# Varying an antibody against a DUF1292 protein

The target is a DUF1292 domain-containing protein from Tumebacillus. The antibody Fv meets it across strands, a helix and loops, where charged residues surround hydrophobic patches.

Target sequence: MRNEIGLMEENLDNLVGQQLHLEINDQGVFDYDIVKLFAVNNTRYLLAQRLSDEREGYLMKLDDLGDDWYTLRDIEDDAEWEAVRAASEYTGVLHR

Starting antibody: VH: QVQLQESGPGLVKPSQTLSLTCSFSGFSPSTGELIMGWIRQPSGKGLEWLAHILSSDDPYYNPSLKSRLTISKDTSKNQVSLKITSVTAADTAVYFCAHLYWLTDTFDYWGQGTLVTVSS VL: DIQMTQSTSSLSASVGDRVTITCRASQSINNYLNWYQQKPGKAVKLLIYYTSKLKSGVPSRFSGSGSGTDYTLTISSLQQEDFATYFCQQYYSIPLTFGQGTKLEIK

Backbone model:
Amino acid sequence: MRNEIGLMEENLDNLVGQQLHLEINDQGVFDYDIVKLFAVNNTRYLLAQRLSDEREGYLMKLDDLGDDWYTLRDIEDDAEWEAVRAASEYTGVLHR
Amino acid sequence: QVQLQESGPGLVKPSQTLSLTCSFSGFSPSTGELIMGWIRQPSGKGLEWLAHILSSDDPYYNPSLKSRLTISKDTSKNQVSLKITSVTAADTAVYFCAHLYWLTDTFDYWGQGTLVTVSS
Amino acid sequence: DIQMTQSTSSLSASVGDRVTITCRASQSINNYLNWYQQKPGKAVKLLIYYTSKLKSGVPSRFSGSGSGTDYTLTISSLQQEDFATYFCQQYYSIPLTFGQGTKLEIK
């Protein structure tokens, strides 16, 4: 995946329910709804659901760029990905 | 093709331990995610969430019942189990197992339920 | 704990009617609200998640709306197979809680 999306801090409010346009390698571009925003060890992450296939989820990391800017990018570390994936299974507001 | 089937004792005496098993099948192995839960419905009443167990086997319990509940999962047998200790008539209910889908936080598949009556 | 209240326990309607079922949370739940359908002798069926998102395979006559503490399920043109009990459920916080249900009966 080579998806990278810049966000300002003010755009982080109400992210759940907004859409992303993501390029999925070997498949094309798909629309996703953001369904969860959560934190693990002070780093923020989101989970998105593909509009055309409700079973397809996608995890992204909010990487802090400074000056109230963030980028959404893939989680490249396997151990980090597994920990974040497990945290996404918690229900409720405190999605770890 | 997803199937969930509860199995329970039907009748349990007060103060005994109620043991329930849910056999499940038809989940895609490609996702690897398997969160199973238990919900009950006393006669003429609403639904009450009891517990669910994460893919990691970390359990979550309804706080009002936590001291009496134990949930466990055996994926090699495709089973999830619930034990409720020290039962009373208030535990008489239809017991459902259900799958909790991680992406949407939904109980997207349910069994048909099994009735358990606590009676002397 | 968040209490979910469905003020109407039983509702009579005819095929073809527009039906609205309401659900109120004891505090704001930020649209973390699902709707389920229960029929005797059948597995409970998920209809709507996150207030308004329709589960795959559920007829489009079902819709959901709401925000904050007040949520609704609407059936735009009632069909014979829609006579059932309907439950709302919040997943804003643990414990997960359900409304007591609204039974939709033939008039």
């Amino acid at each position: 995946m080579r998806n990278e999306i810049g966000l300002m801090e003010e755009n982080l409010d109400n992210l759940v329910g907004q859409q992303l346009h993501l390029e999925i390698n070997d498949q094309g571009v798909f629309d996703y709804d953001i369904v969860k925003l959560f934190a693990v060890n002070n780093t923020r992450y989101l989970l998105a659901q593909r509009l055309s296939d409700e079973r397809e989820g996608y995890l992204m990391k909010l990487d802090d760029l400074g000056d109230d800017w963030y980028t959404l990018r893939d989680i490249e570390d396997d151990a980090e990905w597994e920990a974040v994936r497990a945290a996404s299974e918690y229900t409720g507001v405190l999605h770890r | 093709q997803v199937q969930l089937q509860e199995s329970g004792p039907g009748l349990v005496k007060p103060s005994q331990t109620l043991s329930l098993t849910c056999s499940f099948s038809g989940f895609s192995p490609s996702t690897g995610e398997l969160i199973m839960g238990w919900i009950r419905q006393p006669s003429g009443k609403g639904l009450e969430w009891l517990a669910h167990i994460l893919s990691s086997d970390d359990p979550y319990y309804n706080p009002s019942l936590k001291s009496r509940l134990t949930i466990s999962k055996d994926t090699s047998k495709n089973q999830v189990s619930l034990k409720i200790t020290s039962v009373t008539a208030a535990d008489t209910a239809v017991y459902f197992c259900a799958h909790l889908y991680w992406l949407t936080d939904t109980f997207d598949y349910w069994g048909q339920g099994t009735l358990v009556t606590v009676s002397s | 704990d968040i209490q979910m209240t469905q003020s109407t326990s039983s509702l009579s309607a005819s095929v073809g009617d527009r039906v609205t079922i309401t659900c109120r949370a004891s505090q704001s739940i930020n649209n973390y609200l699902n709707w389920y359908q229960q029929k005797p002798g059948k597995a409970v069926k998920l209809l709507i998640y996150y207030t308004s998102k329709l589960k795959s395979g559920v007829p489009s006559r079902f819709s959901g709306s709401g925000s904050g503490t007040d949520y609704t399920l609407t059936i735009s043109s009632l069909q014979q197979e829609d006579f059932a009990t309907y439950f709302c459920q919040q997943y804003y916080s643990i414990p997960l809680t359900f409304g007591q249900g609204t039974k939709l009966e033939i008039k």

However plausible they look, all structures and binding effects here are computed, not measured. Numbering runs sequentially along each chain. Antibody residues are labelled heavy or light, and unlabelled residues belong to the target. Each trial is compared with the working design, the best so far.

## Trial 1: light serine 56 to threonine, light isoleucine 94 to proline

As for this pair, predicted binding is about the same, and neither mutation is kept. Light Thr56 retains a backbone hydrogen bond to Glu54 and adds another bond to it. Light Pro94 trades a glancing touch on Thr91 for packing against Arg96, and heavy Asp58 gains a hydrogen bond to Tyr90. The extra contacts bring no evident benefit.

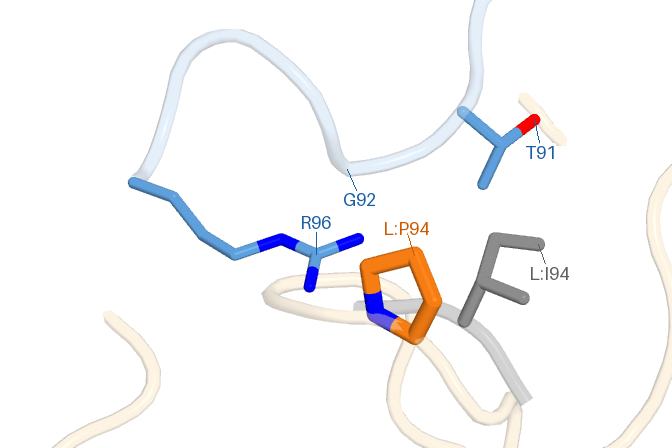
Light isoleucine 94 (gray) to proline (orange), with target Thr91, Gly92 and Arg96 (blue). Dashes in these pictures mark polar contacts in a single prediction; only those that persist from model to model count as bonds in the text.

## Trial 2: heavy tyrosine 101 to arginine, heavy leucine 103 to isoleucine

Here's what these mutations do: they sharply lower predicted affinity. Heavy Tyr101 hydrogen-bonds to the Arg55 backbone, while heavy Leu103 lies against Leu47, Gln49, Arg55 and Gly57. The variant cannot be placed reliably, so its contacts are unknown. Arginine may be repelled by Arg55, but neither mutation is tested alone.

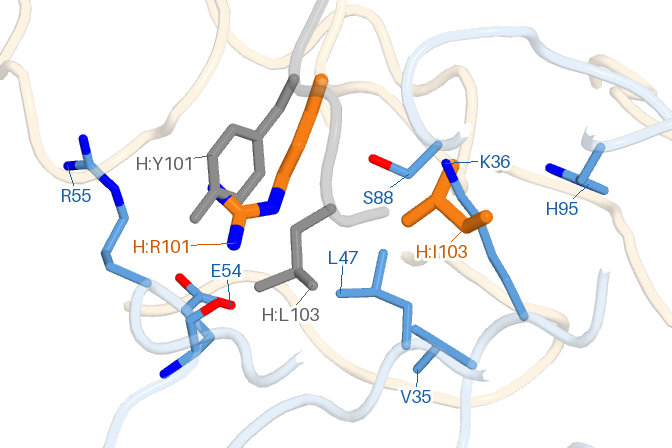
Heavy tyrosine 101 to arginine and leucine 103 to isoleucine, overlaid on the earlier pose near Leu47 and Arg55.

## Trial 3: heavy glutamate 33 to glutamine, heavy aspartate 105 to leucine

Compared with the working design, this pair produces far looser modelled binding. Heavy Glu33 forms a salt bridge with Arg85, and heavy Asp105 forms one with Lys36 while touching Thr91. The new pose is uncertain, but neutral replacements can sustain neither bridge.

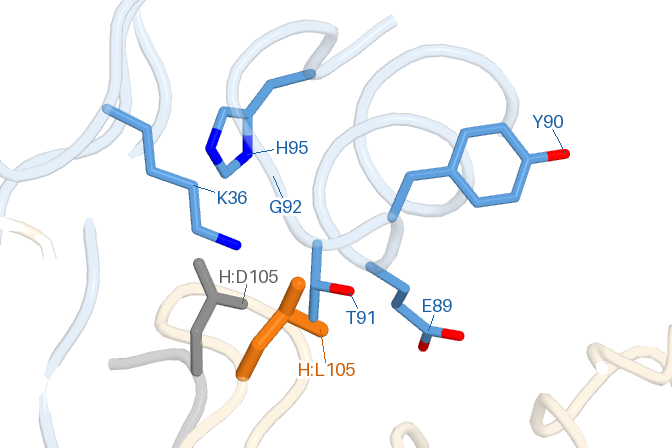
Heavy aspartate 105 to leucine, overlaid on the earlier pose near Lys36 and Thr91.

## Trial 4: heavy leucine 54 to glycine, light tyrosine 50 to isoleucine

The sequence containing these mutations is predicted to bind much more loosely. Heavy Leu54 rests on Glu89 and Tyr90, and light Tyr50 covers Val16. No dependable pose emerges; removing one side chain and shrinking the other plausibly costs packing.

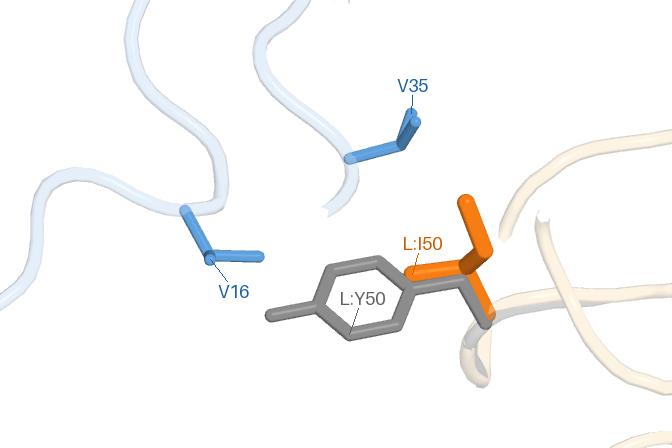
Light tyrosine 50 to isoleucine, overlaid on the earlier pose near Val16 and Val35.

## Trial 5: heavy tryptophan 102 to glutamate

Introduced alone, this mutation severely compromises computed affinity. Heavy Trp102, in CDR-H3, nestles among Leu47, Arg85, Ser88 and Glu89, its backbone hydrogen-bonded to Lys36. Glutamate's placement is unresolved, but it probably sacrifices broad ring contact and brings negative charge near Glu89.

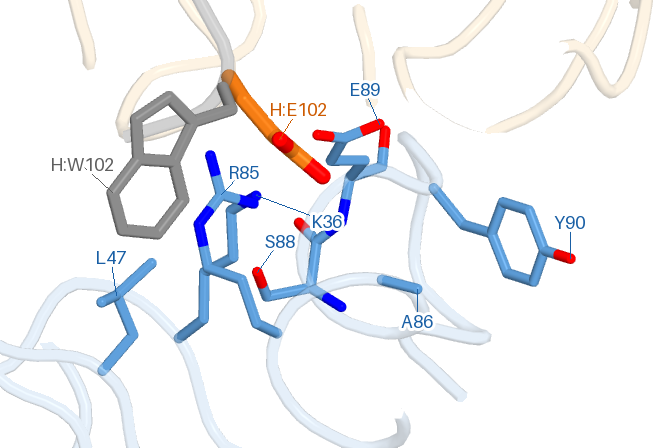
Heavy tryptophan 102 to glutamate, overlaid on the earlier pose near Leu47, Arg85 and Glu89.

## Trial 6: heavy tryptophan 102 to valine, light tyrosine 32 to phenylalanine

With these mutations, predicted affinity falls, and the pose is doubtful. Valine is hydrophobic but may be too small to replace tryptophan. Light Tyr32, which leans on Val93, also loses its hydroxyl, so the cause cannot be isolated.

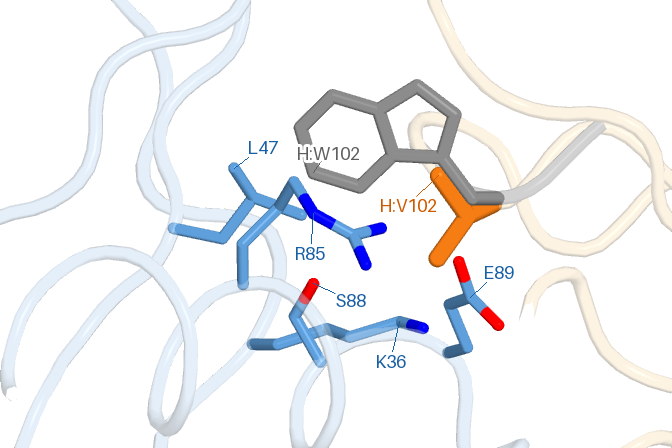
Heavy tryptophan 102 to valine, with Leu47, Arg85 and Glu89.

## Trial 7: light lysine 55 to histidine

In this case, modelled binding suffers greatly. Light Lys55 forms a salt bridge with Glu54. The variant has no trustworthy pose, but histidine, shorter and mostly uncharged, is unlikely to preserve that pairing.

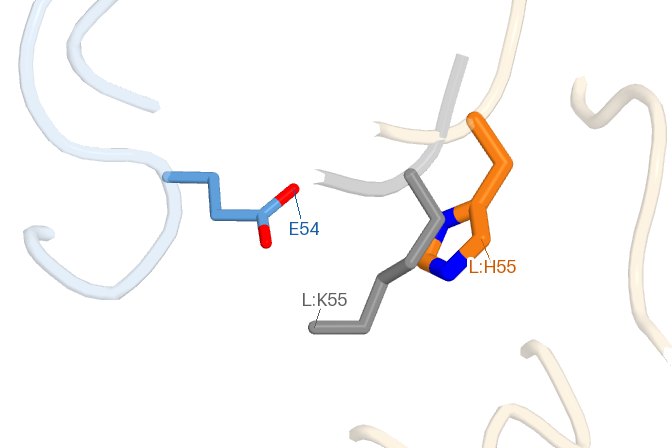
Light lysine 55 to histidine, with Glu54.

## Trial 8: heavy tyrosine 60 to arginine, light serine 93 to threonine

Here is the predicted effect: much lower affinity. Heavy Tyr60 packs against Tyr90, whereas light Ser93 only grazes Gly92. A charged side chain may suit the Tyr90 patch poorly, though two mutations and an unsettled pose leave this tentative.

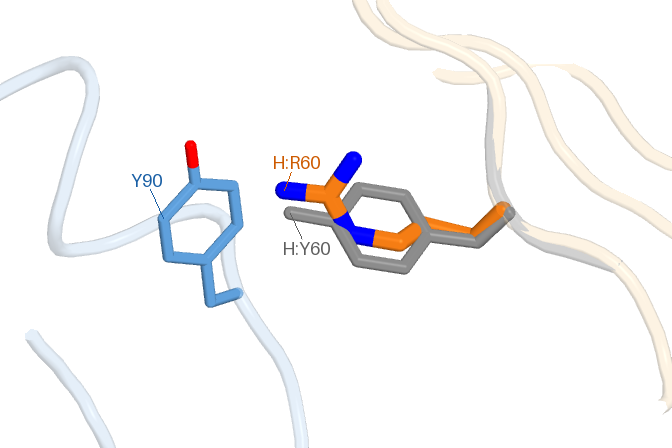
Heavy tyrosine 60 to arginine, overlaid on the earlier pose near Tyr90.

## Trial 9: heavy tryptophan 102 to glutamine, light lysine 53 to tyrosine

Against the working design, these mutations produce far weaker computed binding. The new contacts are unclear. Glutamine lacks the ring that spans Leu47 and the helix, and tyrosine cannot reproduce the salt bridge from light Lys53 to Asp33. Either loss could matter.

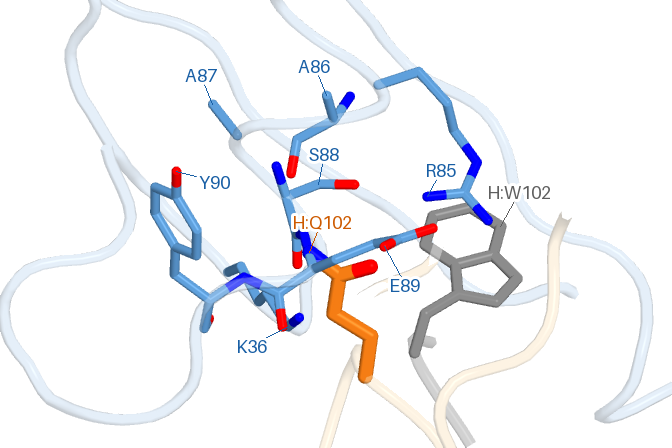
Heavy tryptophan 102 to glutamine, overlaid on the earlier pose near Arg85, Ser88 and Glu89.

## Trial 10: heavy leucine 54 to proline, heavy tyrosine 60 to phenylalanine

The sequence carrying both is expected to bind far more loosely. Both original CDR-H2 residues touch Tyr90, and the variant cannot be positioned with confidence. Proline may distort the backbone, although the lost tyrosine hydroxyl could also contribute.

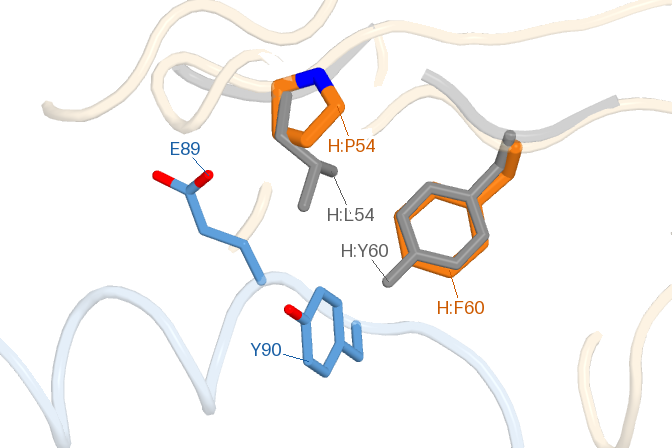
Heavy leucine 54 to proline and tyrosine 60 to phenylalanine, overlaid on the earlier pose near Glu89 and Tyr90.

## Trial 11: heavy serine 55 to alanine, heavy leucine 103 to aspartate

Introduced together, these mutations leave predicted affinity badly compromised. Heavy Ser55 hydrogen-bonds to Glu89 through both backbone and hydroxyl, and alanine lacks the hydroxyl. Aspartate would put a charge beside hydrophobic Leu47. Without a reliable pose, both explanations remain inferences. The starting antibody is still the working design.

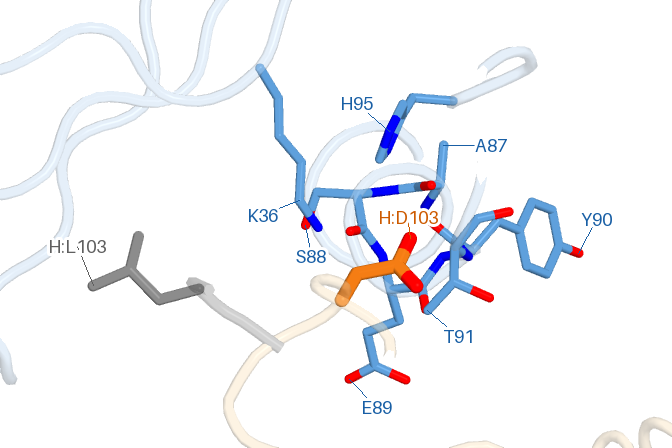
Heavy leucine 103 to aspartate, overlaid on the earlier pose with Lys36, Ser88 and Glu89.

## Trial 12: heavy leucine 103 to isoleucine, light tyrosine 32 to glutamate

With this pair, predicted affinity rises, and both mutations enter the working design. Light Glu32 exchanges packing on Val93 for a salt bridge with Arg96. Heavy Ile103 holds Leu47 and Gln49 but releases Arg55 and Gly57. Elsewhere, heavy Tyr60 shifts from Tyr90 to Val93, heavy Tyr101 hydrogen-bonds to the Glu54 backbone, and heavy Asp105 to Thr91.

The new charge pair is a plausible cause, though not an isolated one. Isoleucine's acceptance here suggests that arginine is the larger problem in trial 2.

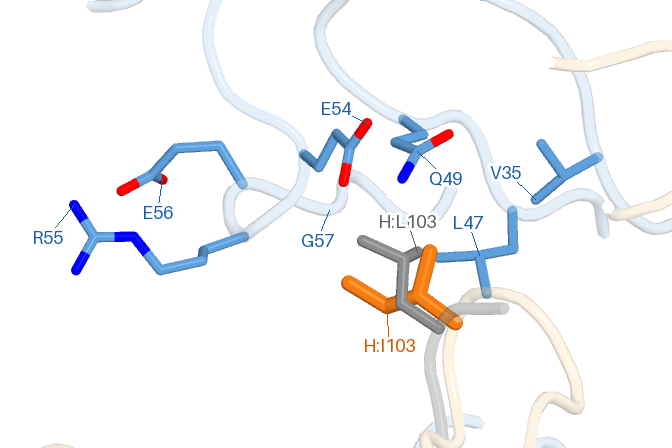
Heavy leucine 103 to isoleucine, with Leu47, Gln49, Arg55 and Gly57.

## Trial 13: light isoleucine 94 to tyrosine

As for this mutation, computed binding suffers, and it is dropped. In the working design, light Ile94 now packs against Gly92 and Val93 and shares a backbone hydrogen bond with Gly92. Tyrosine touches Thr91 instead, while heavy Tyr60 returns from Val93 to Tyr90. The bulky ring may prevent the two backbones from pairing.

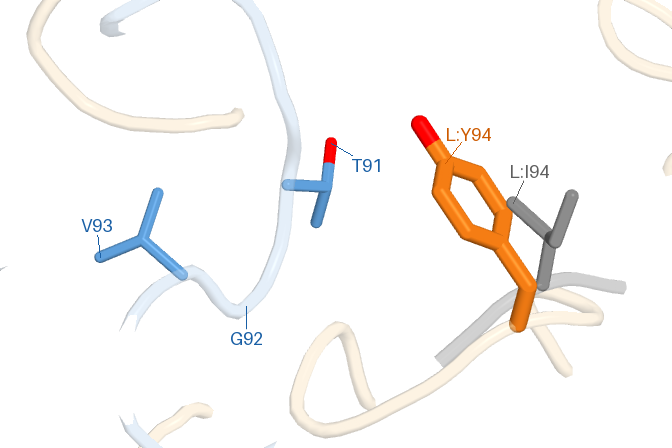
Light isoleucine 94 to tyrosine, with Thr91, Gly92 and Val93.

## Trial 14: heavy tyrosine 60 to isoleucine

Here's what this mutation does: it raises predicted affinity, and it is carried forward. Heavy Ile60 sits against Tyr90 rather than Val93, and heavy Asp58 gains a hydrogen bond to Tyr90. Light Ile94 loses its packing on Val93, as does light Leu96 on Thr91. A compact hydrophobic side chain may let Tyr90 settle more comfortably against CDR-H2.

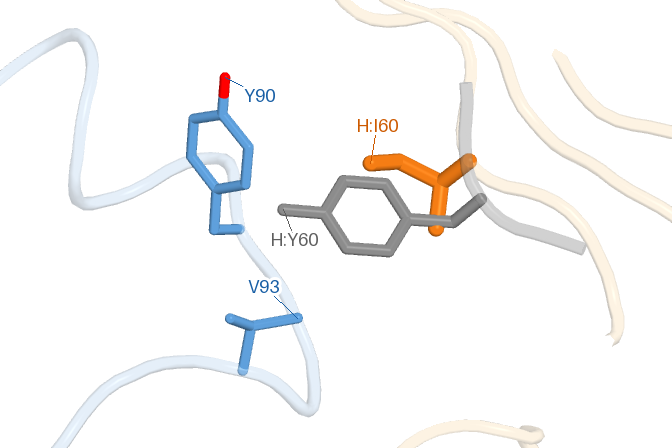
Heavy tyrosine 60 to isoleucine, with Tyr90 and Val93.

## Trial 15: heavy glutamate 33 to alanine, light serine 56 to asparagine

Compared with the working design, these mutations produce roughly equivalent modelled binding and are not kept. Heavy Glu33 by now only brushes Arg85 and Glu89, so alanine, which makes no lasting contact, probably has little to lose. Light Asn56 lies more firmly against Glu54 than serine does, and heavy Tyr101 regains its bond to the Arg55 backbone, without clear net benefit.

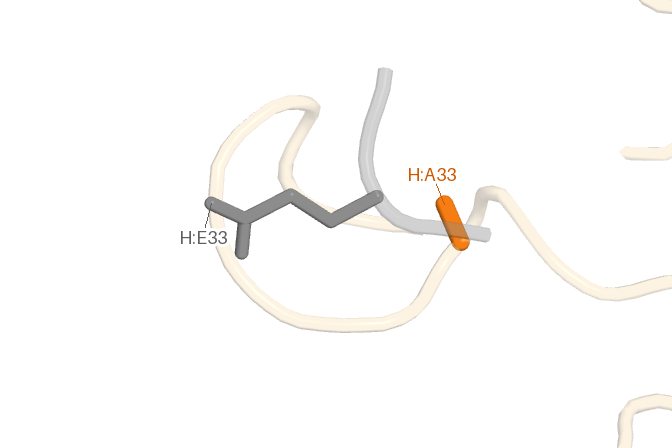
Heavy glutamate 33 to alanine, with the earlier antibody overlaid on the new pose and no target residue close enough to draw.

## Trial 16: heavy tyrosine 101 to phenylalanine, heavy tryptophan 102 to tyrosine

The sequence containing this pair is predicted to bind more tightly, and both mutations are kept. Heavy Phe101 gives up the hydrogen bond to the Glu54 backbone and only skims Gln49, Glu54 and Arg55. Heavy Tyr102 preserves the backbone bond to Lys36 and the packing against Leu47, Arg85 and Ser88, adding contact with Glu89 and a hydrogen bond to Arg85. A ring with a polar tip seems suited to this partly charged surface, though the two mutations share the credit.

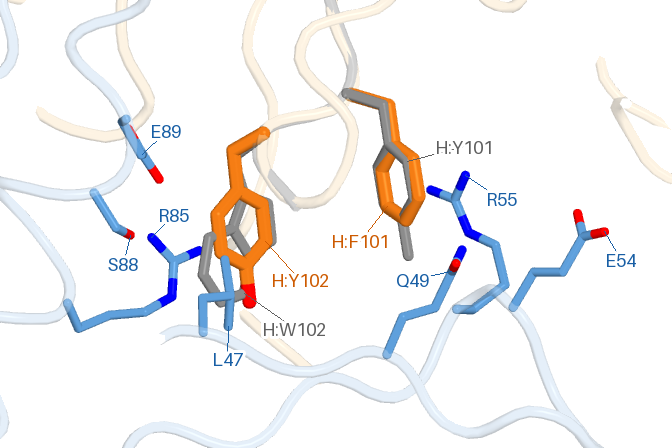
Heavy tyrosine 101 to phenylalanine and tryptophan 102 to tyrosine, with Leu47, Glu54, Arg85 and Glu89.

## The resulting design

The best design combines the mutations of trials 12, 14 and 16. Its interface is modelled confidently, and its predicted binding is far better than the starting antibody's.

Final sequence: VH: QVQLQESGPGLVKPSQTLSLTCSFSGFSPSTGELIMGWIRQPSGKGLEWLAHILSSDDPIYNPSLKSRLTISKDTSKNQVSLKITSVTAADTAVYFCAHLFYITDTFDYWGQGTLVTVSS VL: DIQMTQSTSSLSASVGDRVTITCRASQSINNELNWYQQKPGKAVKLLIYYTSKLKSGVPSRFSGSGSGTDYTLTISSLQQEDFATYFCQQYYSIPLTFGQGTKLEIK

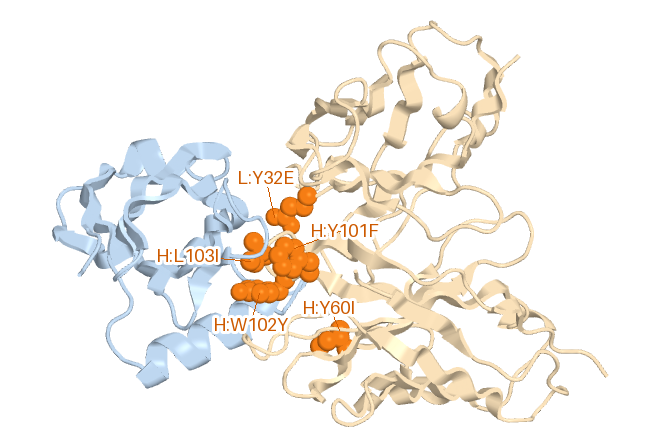
The whole complex, with the target pale blue, the antibody pale orange and the mutated side chains as orange spheres.

## What this target wants

At the centre, the predictions favor an aromatic ring at heavy 102 against Leu47 and the helix, best as tyrosine alongside heavy Phe101. They also favor aliphatic side chains at heavy 103 for Leu47 and Gln49, and at heavy 54 and 60 for Tyr90. Heavy Ser55 and heavy Asp58 supply hydrogen bonds to Glu89 and Tyr90.

Around this core, the favored design matches charges: light Lys55 with Glu54, light Lys53 with Asp33, heavy Asp105 with Lys36, and light Glu32 with Arg96. Only the first pairing is tested alone. Heavy 33 and light 56 appear more tolerant.

The predictions argue against a small or nonaromatic residue at heavy 102, histidine at light 55 and tyrosine at light 94. On the weaker evidence of paired mutations, they also discourage charges at heavy 60, 101 and 103, and glycine or proline at heavy 54.